The target is a phage protein from Bartonella.

Target sequence: MKKRKKRGRPRVVGQIREPNGRISRAKKPREPVDQLTLEMRAKRYGVSIQEAKNPLMGTYVGRLYLLEKKINQDQYDASQQYIQVLNNYRCAKGLPGAVYDEMPTSSDDREREQWVEIATDRYEAVQEVIREAQGLYRQYNLHAALQYIVIEDQPMDHLVNSLRIALNALQKYFSQQH

Starting minibinder: QEEALRQLLALVERIYERLAPEDRELFLRYAAFVIRAAEEYAGGDDEEYAEDLLYLAGHFTAFLEAARRKRAQ

A model of the two together, with the target as the first chain:
Amino acid sequence: MKKRKKRGRPRVVGQIREPNGRISRAKKPREPVDQLTLEMRAKRYGVSIQEAKNPLMGTYVGRLYLLEKKINQDQYDASQQYIQVLNNYRCAKGLPGAVYDEMPTSSDDREREQWVEIATDRYEAVQEVIREAQGLYRQYNLHAALQYIVIEDQPMDHLVNSLRIALNALQKYFSQQH
Amino acid sequence: QEEALRQLLALVERIYERLAPEDRELFLRYAAFVIRAAEEYAGGDDEEYAEDLLYLAGHFTAFLEAARRKRAQ
Repeated sequence: MKKRKKRGRPRVVGQIREPNGRISRAKKPREPVDQLTLEMRAKRYGVSIQEAKNPLMGTYVGRLYLLEKKINQDQYDASQQYIQVLNNYRCAKGLPGAVYDEMPTSSDDREREQWVEIATDRYEAVQEVIREAQGLYRQYNLHAALQYIVIEDQPMDHLVNSLRIALNALQKYFSQQH
Repeated sequence: QEEALRQLLALVERIYERLAPEDRELFLRYAAFVIRAAEEYAGGDDEEYAEDLLYLAGHFTAFLEAARRKRAQ
């Protein structure tokens, strides 16, 4: 199956709900650096080394889902789809920091141009979803929650309620896409 | 008038002085970001803008409280 159904789960990087060898098949941890990182994670968050190996422990949004249980799986998945939409937009515009993981590498210019147009349209649609939700929830700041928690990985816990509202709006949008 | 904004910026300055140096750049970027967003959403309605700035005062205080909890460990 080449394309995910709109009703299906959002794309999840490396099947992260399985924190075993399946996730690690993408890359193997380097022994000295990864071990120190895992020990610091375990100490900082009060978890075992095994729990610290879960890739969800590596980001604040992942910890909000896995450890603090302040967002659910659908909200977490929406945050990851949002990151992918932003990355695809950066690829489409040739912006710094793009990871060319979904952009066609074919020599067919028409396929690349179509992909660029779709990536741009999805970005603009996502921005409109956020803008509309922000207008309904003026006492929150949905843009800041997405910018600082999701994009910048800043552990700003006073924005968590704003984040939940933003991720609900995004999850609804992504569940309607194909 | 711009009195609400002036009061909010005074609060920003006071919070800045109370933050650990490591948190100051992030706070200033965050404060500038949300103040600009509030201005855009108000669309020239001064009363709505002033109301939104009052919400931001609470958010900035919450930033300080969260940052101080993190440093106290």

All structures and changes in binding described here are computed predictions, and none has been checked by measurement.

## Round 1: F63L

What happens when F63L puts a leucine on the binder's third helix? The variant is predicted to bind far worse than the starting design, which remains the parent, the design that further mutations build on. F63 rests against the target's M156 and H158, and with leucine no reliable binding arrangement emerges. The broad aromatic ring probably covers that patch in a way leucine cannot.

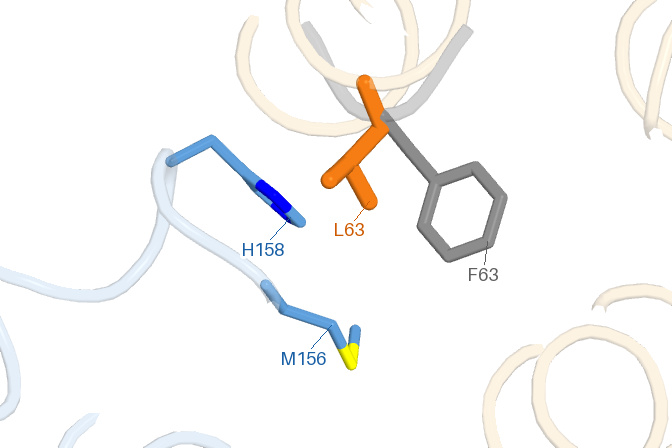
F63L overlaid on the parent's pose near target M156 and H158, with the old side chain gray, the new one orange and target residues blue. Each close-up shows one of several predicted models, with close polar atoms joined by dashes; some don't hold up in repeat predictions, and the text doesn't count them.

## Round 2: R29Y and F33R

How does helix 2 respond to R29Y with F33R? The pair comes out far behind in the prediction and is dropped. In the parent, R29 forms a salt bridge with target E152, while F33 lies against target H143, A144, Q147 and Y148. The variant has no dependable placement. Either the lost charge pair or a new charge on a largely nonpolar patch could be responsible.

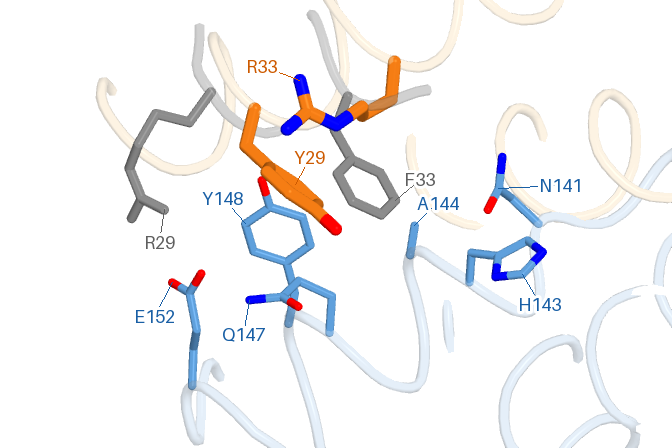
R29Y and F33R on the parent's pose, with target H143, A144, Q147, Y148 and E152.

## Round 3: A37H

What does the larger side chain of A37H do on helix 2? It gives a better predicted binder, which becomes the parent. Alanine makes no consistent contact with the target, whereas histidine reaches the target's H143. The gain plausibly comes from filling unused space beside that ring.

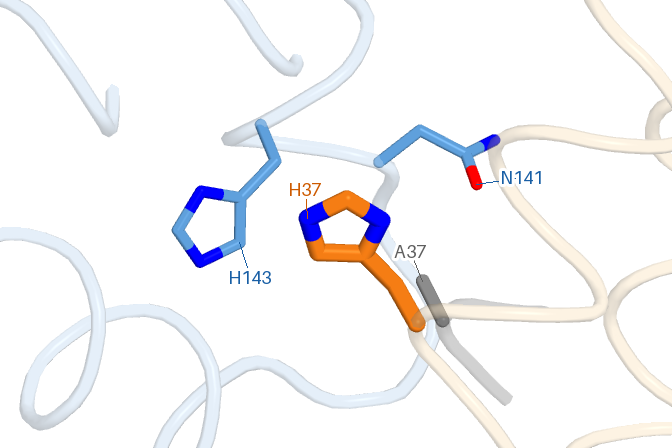
A37H beside target N141 and H143.

## Round 4: F33N

What if F33N places a small amide on helix 2? This variant is predicted to bind much more weakly, so F33 stays. No convincing complex forms with asparagine, which is probably too short and polar to replace a ring spanning target H143, A144, Q147 and Y148.

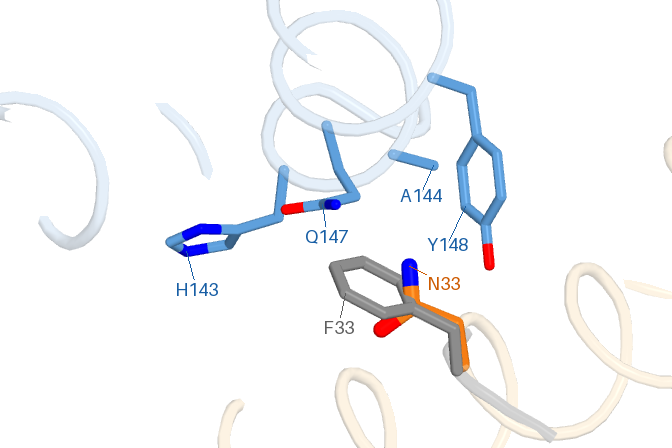
F33N on the parent's pose, facing target H143, A144, Q147 and Y148.

## Round 5: Y41Q and K70L

How do Y41Q on helix 2 and K70L on helix 3 fare together? They make a far poorer predicted binder and are set aside. The parent's Y41 leans on target R131, Q134 and H143 and hydrogen bonds to H143, while K70 only grazes target P155. The variant cannot be placed reliably, and the blame cannot be assigned to either mutation alone.

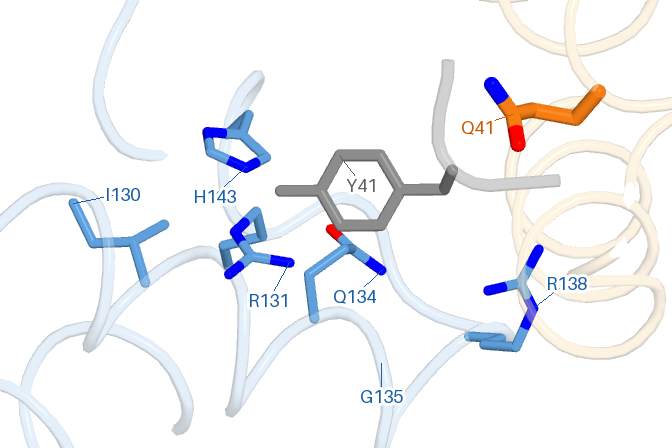
Y41Q on the parent's pose, near target R131, Q134 and H143.

## Round 6: H59Y

What comes of trading rings on helix 3 with H59Y? The design is predicted to bind far worse, and H59 is kept. Histidine hydrogen bonds to target N141 and the backbone of Q139. Tyrosine bonds instead to the backbone of target R138 and Y140, and the binder shifts. Its A66 now meets target H158, but Y30 stops nestling against that residue and E48 loses its salt bridge to R138. Accommodating the longer ring seems to disturb contacts elsewhere.

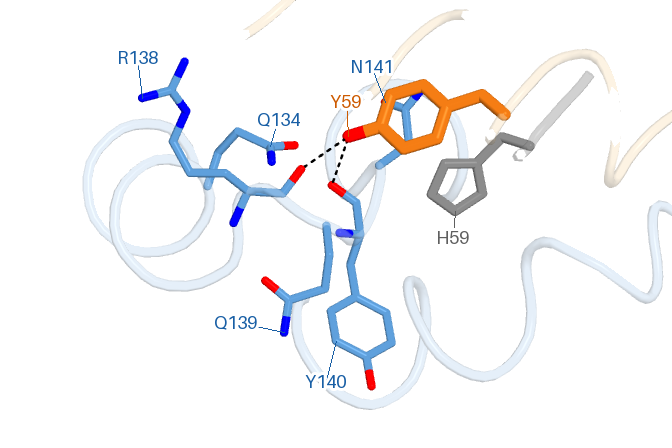
H59Y with target R138, Q139, Y140 and N141.

## Round 7: H37Y and F63M

Where does H37Y combined with F63M land? It comes out far behind in the prediction, leaving the parent unchanged. H37 ordinarily touches target H143, and F63 covers target M156 and H158, but the variant yields no trustworthy structure. Round 1 makes the loss of F63 a likely cause, although the bulkier residue at 37 may contribute.

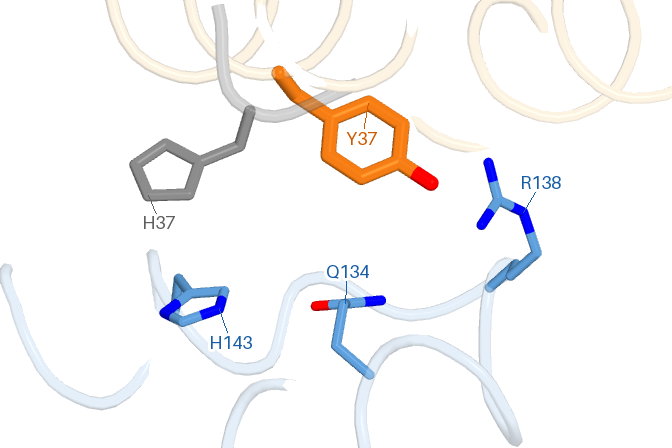
H37Y on the parent's pose, near target Q134, R138 and H143.

## Round 8: Y30R

What happens when Y30R brings a positive charge to helix 2? The result is a much poorer predicted binder and is discarded. Y30 sits among target A144, Y148, M156, H158 and L159, hydrogen bonding to N141 and H158. With arginine the binder finds no clear position, perhaps because a flexible, charged chain fits this mostly hydrophobic site badly.

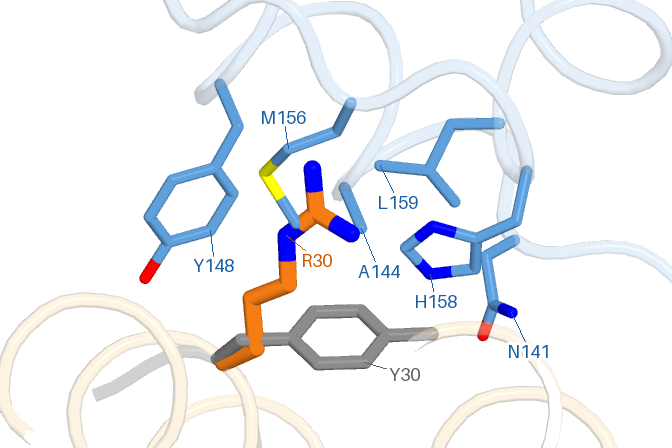
Y30R on the parent's pose, among target A144, Y148, M156, H158 and L159.

## Round 9: Y30H

And what of Y30H, which puts a different ring in that spot? It too is predicted to bind far more weakly, so the parent keeps Y30. Again no reliable complex appears. Histidine is smaller and more polar, and probably cannot both fill the site and reach tyrosine's hydrogen bond partners.

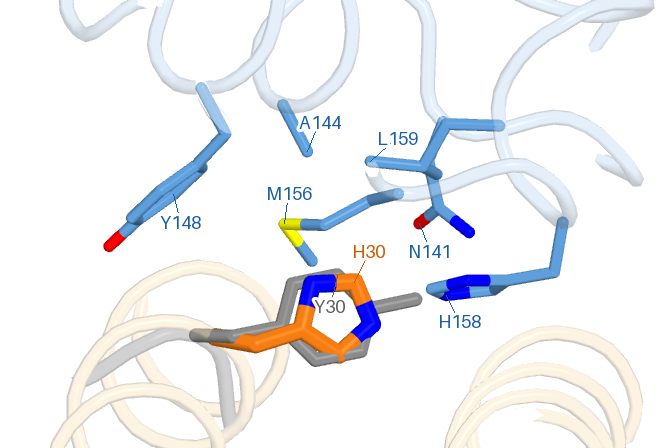
Y30H on the parent's pose, with target N141, A144, Y148, M156, H158 and L159.

## Round 10: L26H

How does L26H, a turn earlier on helix 2, affect the design? The variant falls far behind in the prediction and is not kept. Leucine lies against target Y148, Q154 and M156, whereas the histidine version has no secure placement. The target's tyrosine and methionine likely prefer a nonpolar neighbor.

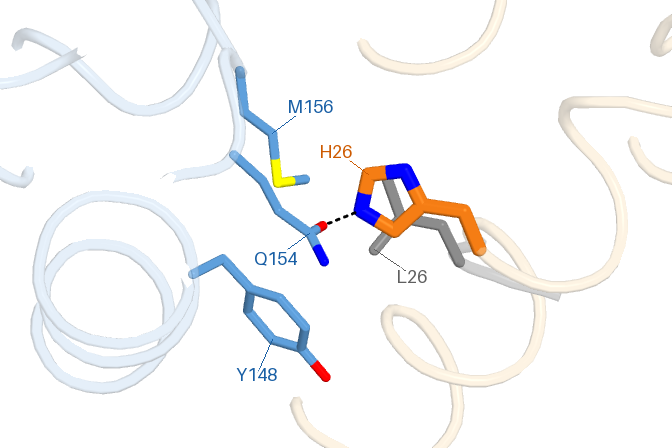
L26H beside target Y148, Q154 and M156.

## Round 11: A66E

What does adding an acid to helix 3 with A66E do? The design is predicted to bind more tightly and becomes the parent, carrying A37H along. Alanine only brushes target D157. Glutamate hydrogen bonds to the backbone of target D157 and H158 and to the H158 side chain. Binder K70 also gains a bond to the backbone of target P155, while L26 loses touch with target M156. The new bonds apparently outweigh any repulsion from the nearby negative charge of D157.

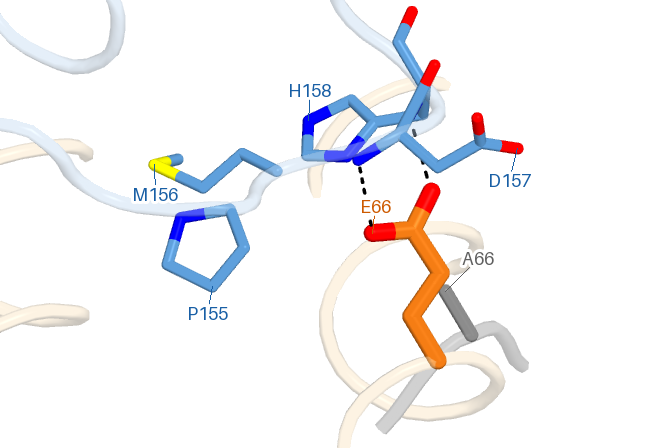
A66E with target P155, M156, D157 and H158.

## Round 12: Y30V and E48W

What follows from pairing Y30V with E48W? The variant is predicted to bind far worse and is dropped. Valine removes the ring that sits between target Y148 and H158, and tryptophan removes the helix 3 charge that pairs with target R138. No dependable structure results. Earlier rounds cast suspicion on Y30V, though neither mutation is tested separately.

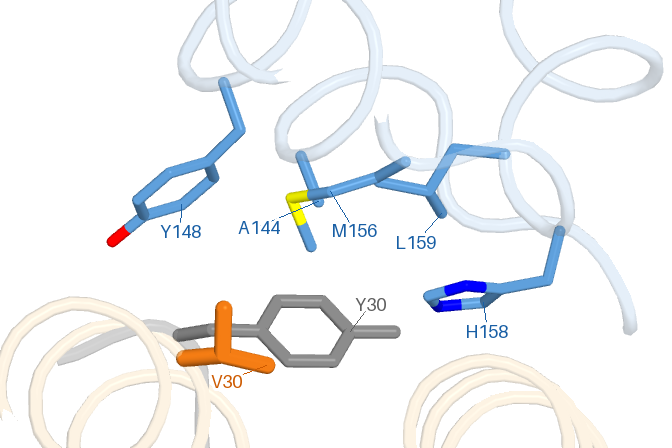
Y30V on the parent's pose, among target A144, Y148, M156, H158 and L159.

## Round 13: L26F and E48G

How does enlarging one side chain and removing another, through L26F and E48G, play out? This is a poorer predicted binder, so the parent stands. F26 keeps leucine's contacts and adds target M156, while G48 has a backbone hydrogen bond with target R138 in place of the salt bridge. Binder H59 gains contact with target Y140 and N141, but R29 and Y30 lose backbone bonds with target Y148, and Y30 leaves target A144. Those losses may explain the decline, whichever mutation causes them.

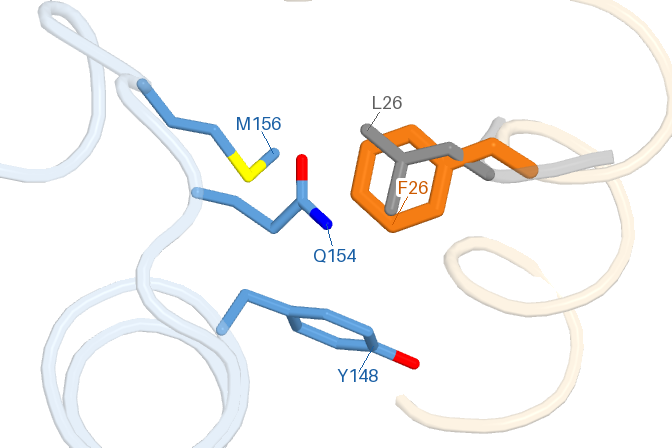
L26F against target Y148, Q154 and M156.

## Round 14: L26M and R29K

What about L26M and R29K, which each preserve their side chain's general chemistry? Together they are predicted to bind much more weakly, and neither is kept. M26 still touches target Y148 and Q154, and K29 retains the salt bridge to target E152 and the backbone bond with Y148. Binder Y30 no longer rests against target H158, but the contacts do not readily explain so large a drop.

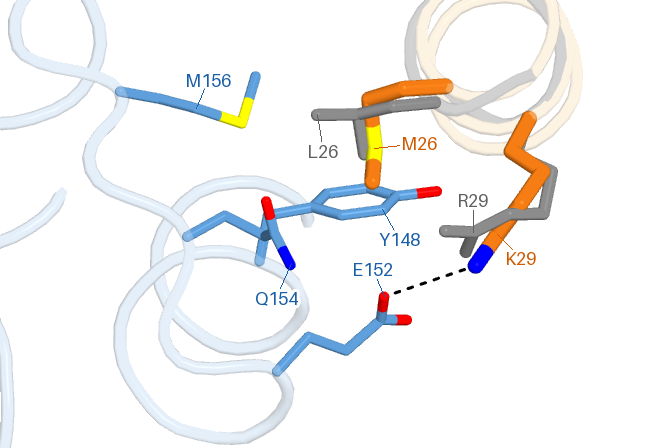
L26M and R29K with target Y148, E152, Q154 and M156.

## Round 15: V34S and H37N

How do the small polar residues of V34S and H37N suit helix 2? They come out ahead in the prediction and join A66E in the new parent. Valine simply touches target N141, whereas serine hydrogen bonds to it. N37 maintains the contact with target H143, and binder H59 now settles against N141. Giving that amide a polar partner may be the benefit, though the two mutations cannot be credited separately.

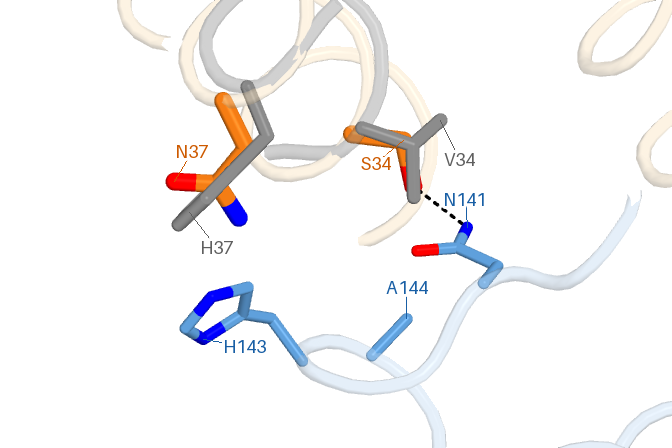
V34S and H37N near target N141, H143 and A144.

## Round 16: S34D and E66D

What happens with aspartate at both positions in S34D and E66D? The design is predicted to bind worse, so S34 and E66 remain. D34 still hydrogen bonds to target N141. D66 holds the backbone of target D157, close to that residue's like charge, but loses glutamate's bonds to H158, and binder Y30 slips off target L159. Shorter reach at 66 is a plausible cause, although the added charge at 34 could also matter.

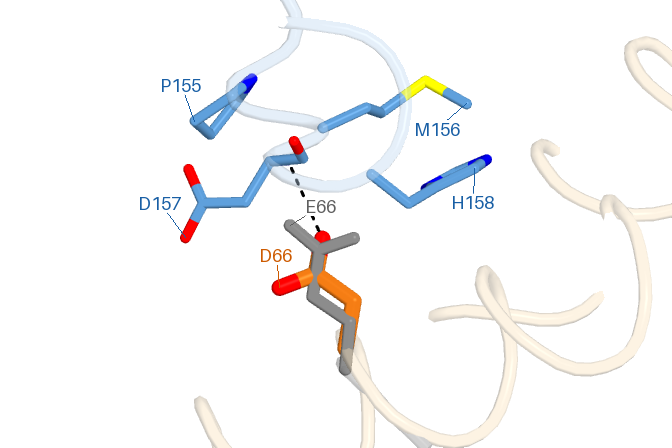
E66D beside target P155, M156, D157 and H158.

## Round 17: E48I

What does exchanging charge for a branched hydrocarbon with E48I do? The variant is predicted to bind about as well as the parent, which is retained. In this parent, E48 lies against target R138 and makes a backbone hydrogen bond with it, without a salt bridge. Isoleucine does the same, suggesting that the charge is dispensable here.

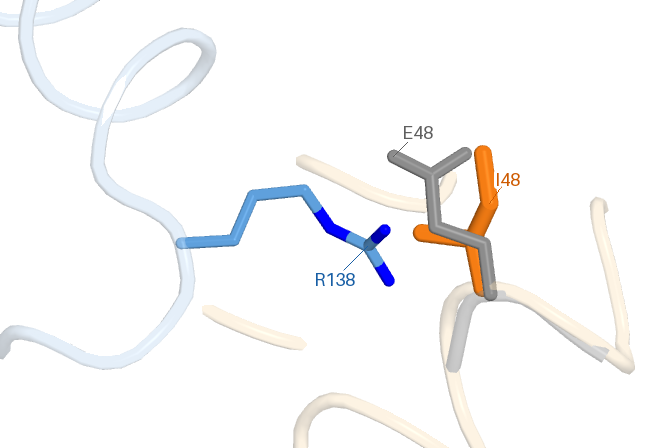
E48I next to target R138, with the parent overlaid on the new pose.

## Round 18: Y16S and Y41D

How does the binder respond to replacing tyrosines through Y16S and Y41D? It comes out roughly level in the prediction, and the parent stays. Position 16, on helix 1, has no lasting target contact either way. D41 gives up tyrosine's packing against target R131 and H143 but keeps a hydrogen bond to H143. A ring at 41 therefore seems optional, so its loss alone is unlikely to explain round 5.

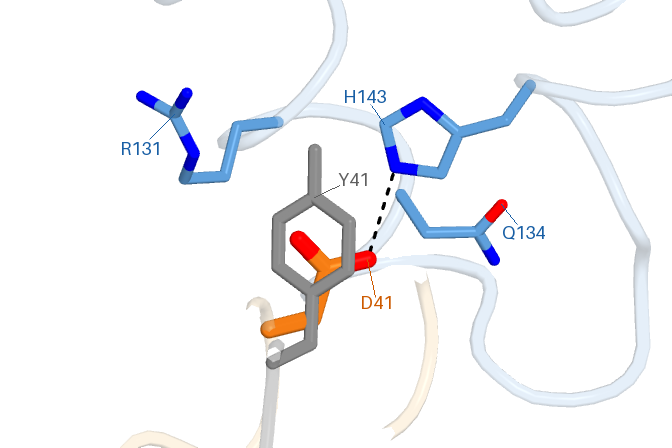
Y41D with target R131, Q134 and H143.

## What this target wants

The best design is the one from round 15. It differs from the start by V34S, A37N and A66E, and is predicted to bind far better, with a confidently modelled interface.

Final sequence: QEEALRQLLALVERIYERLAPEDRELFLRYAAFSIRNAEEYAGGDDEEYAEDLLYLAGHFTAFLEEARRKRAQ

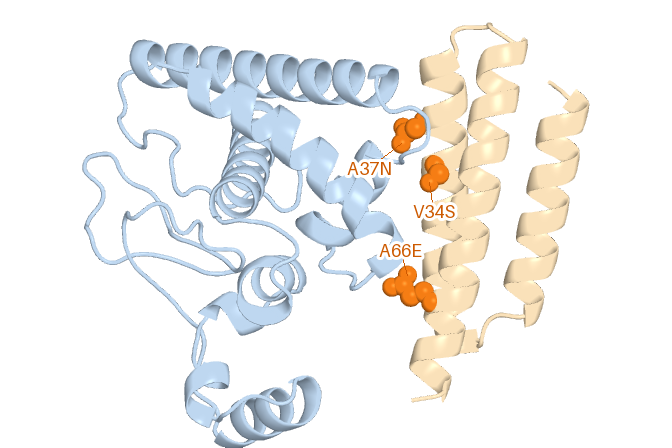
The final complex, with the target pale blue, the binder pale orange and side chains that differ from the start as orange spheres.

The predictions favor an aromatic core on binder helices 2 and 3: Y30 among target A144, Y148, M156, H158 and L159, F33 against the target helix spanning H143 to Y148, and F63 over target M156 and H158. Every variant that replaces one of these falls far behind. Beside them, leucine at 26 and arginine at 29, paired with target E152, are preferred even to a combination of similar residues.

Around that core, the predictions favor polar side chains of suitable length. These are serine at 34 together with asparagine at 37, facing target N141 and H143, histidine at 59 by the backbone of target Q139, and glutamate at 66 reaching the backbone of target D157 and H158. Binder E51 and D52 form salt bridges with target R138, though neither is varied here, while positions 41 and 48 tolerate some substitutions. The changes to avoid are smaller or charged residues in the aromatic core, a polar ring at 26 and a longer ring at 59.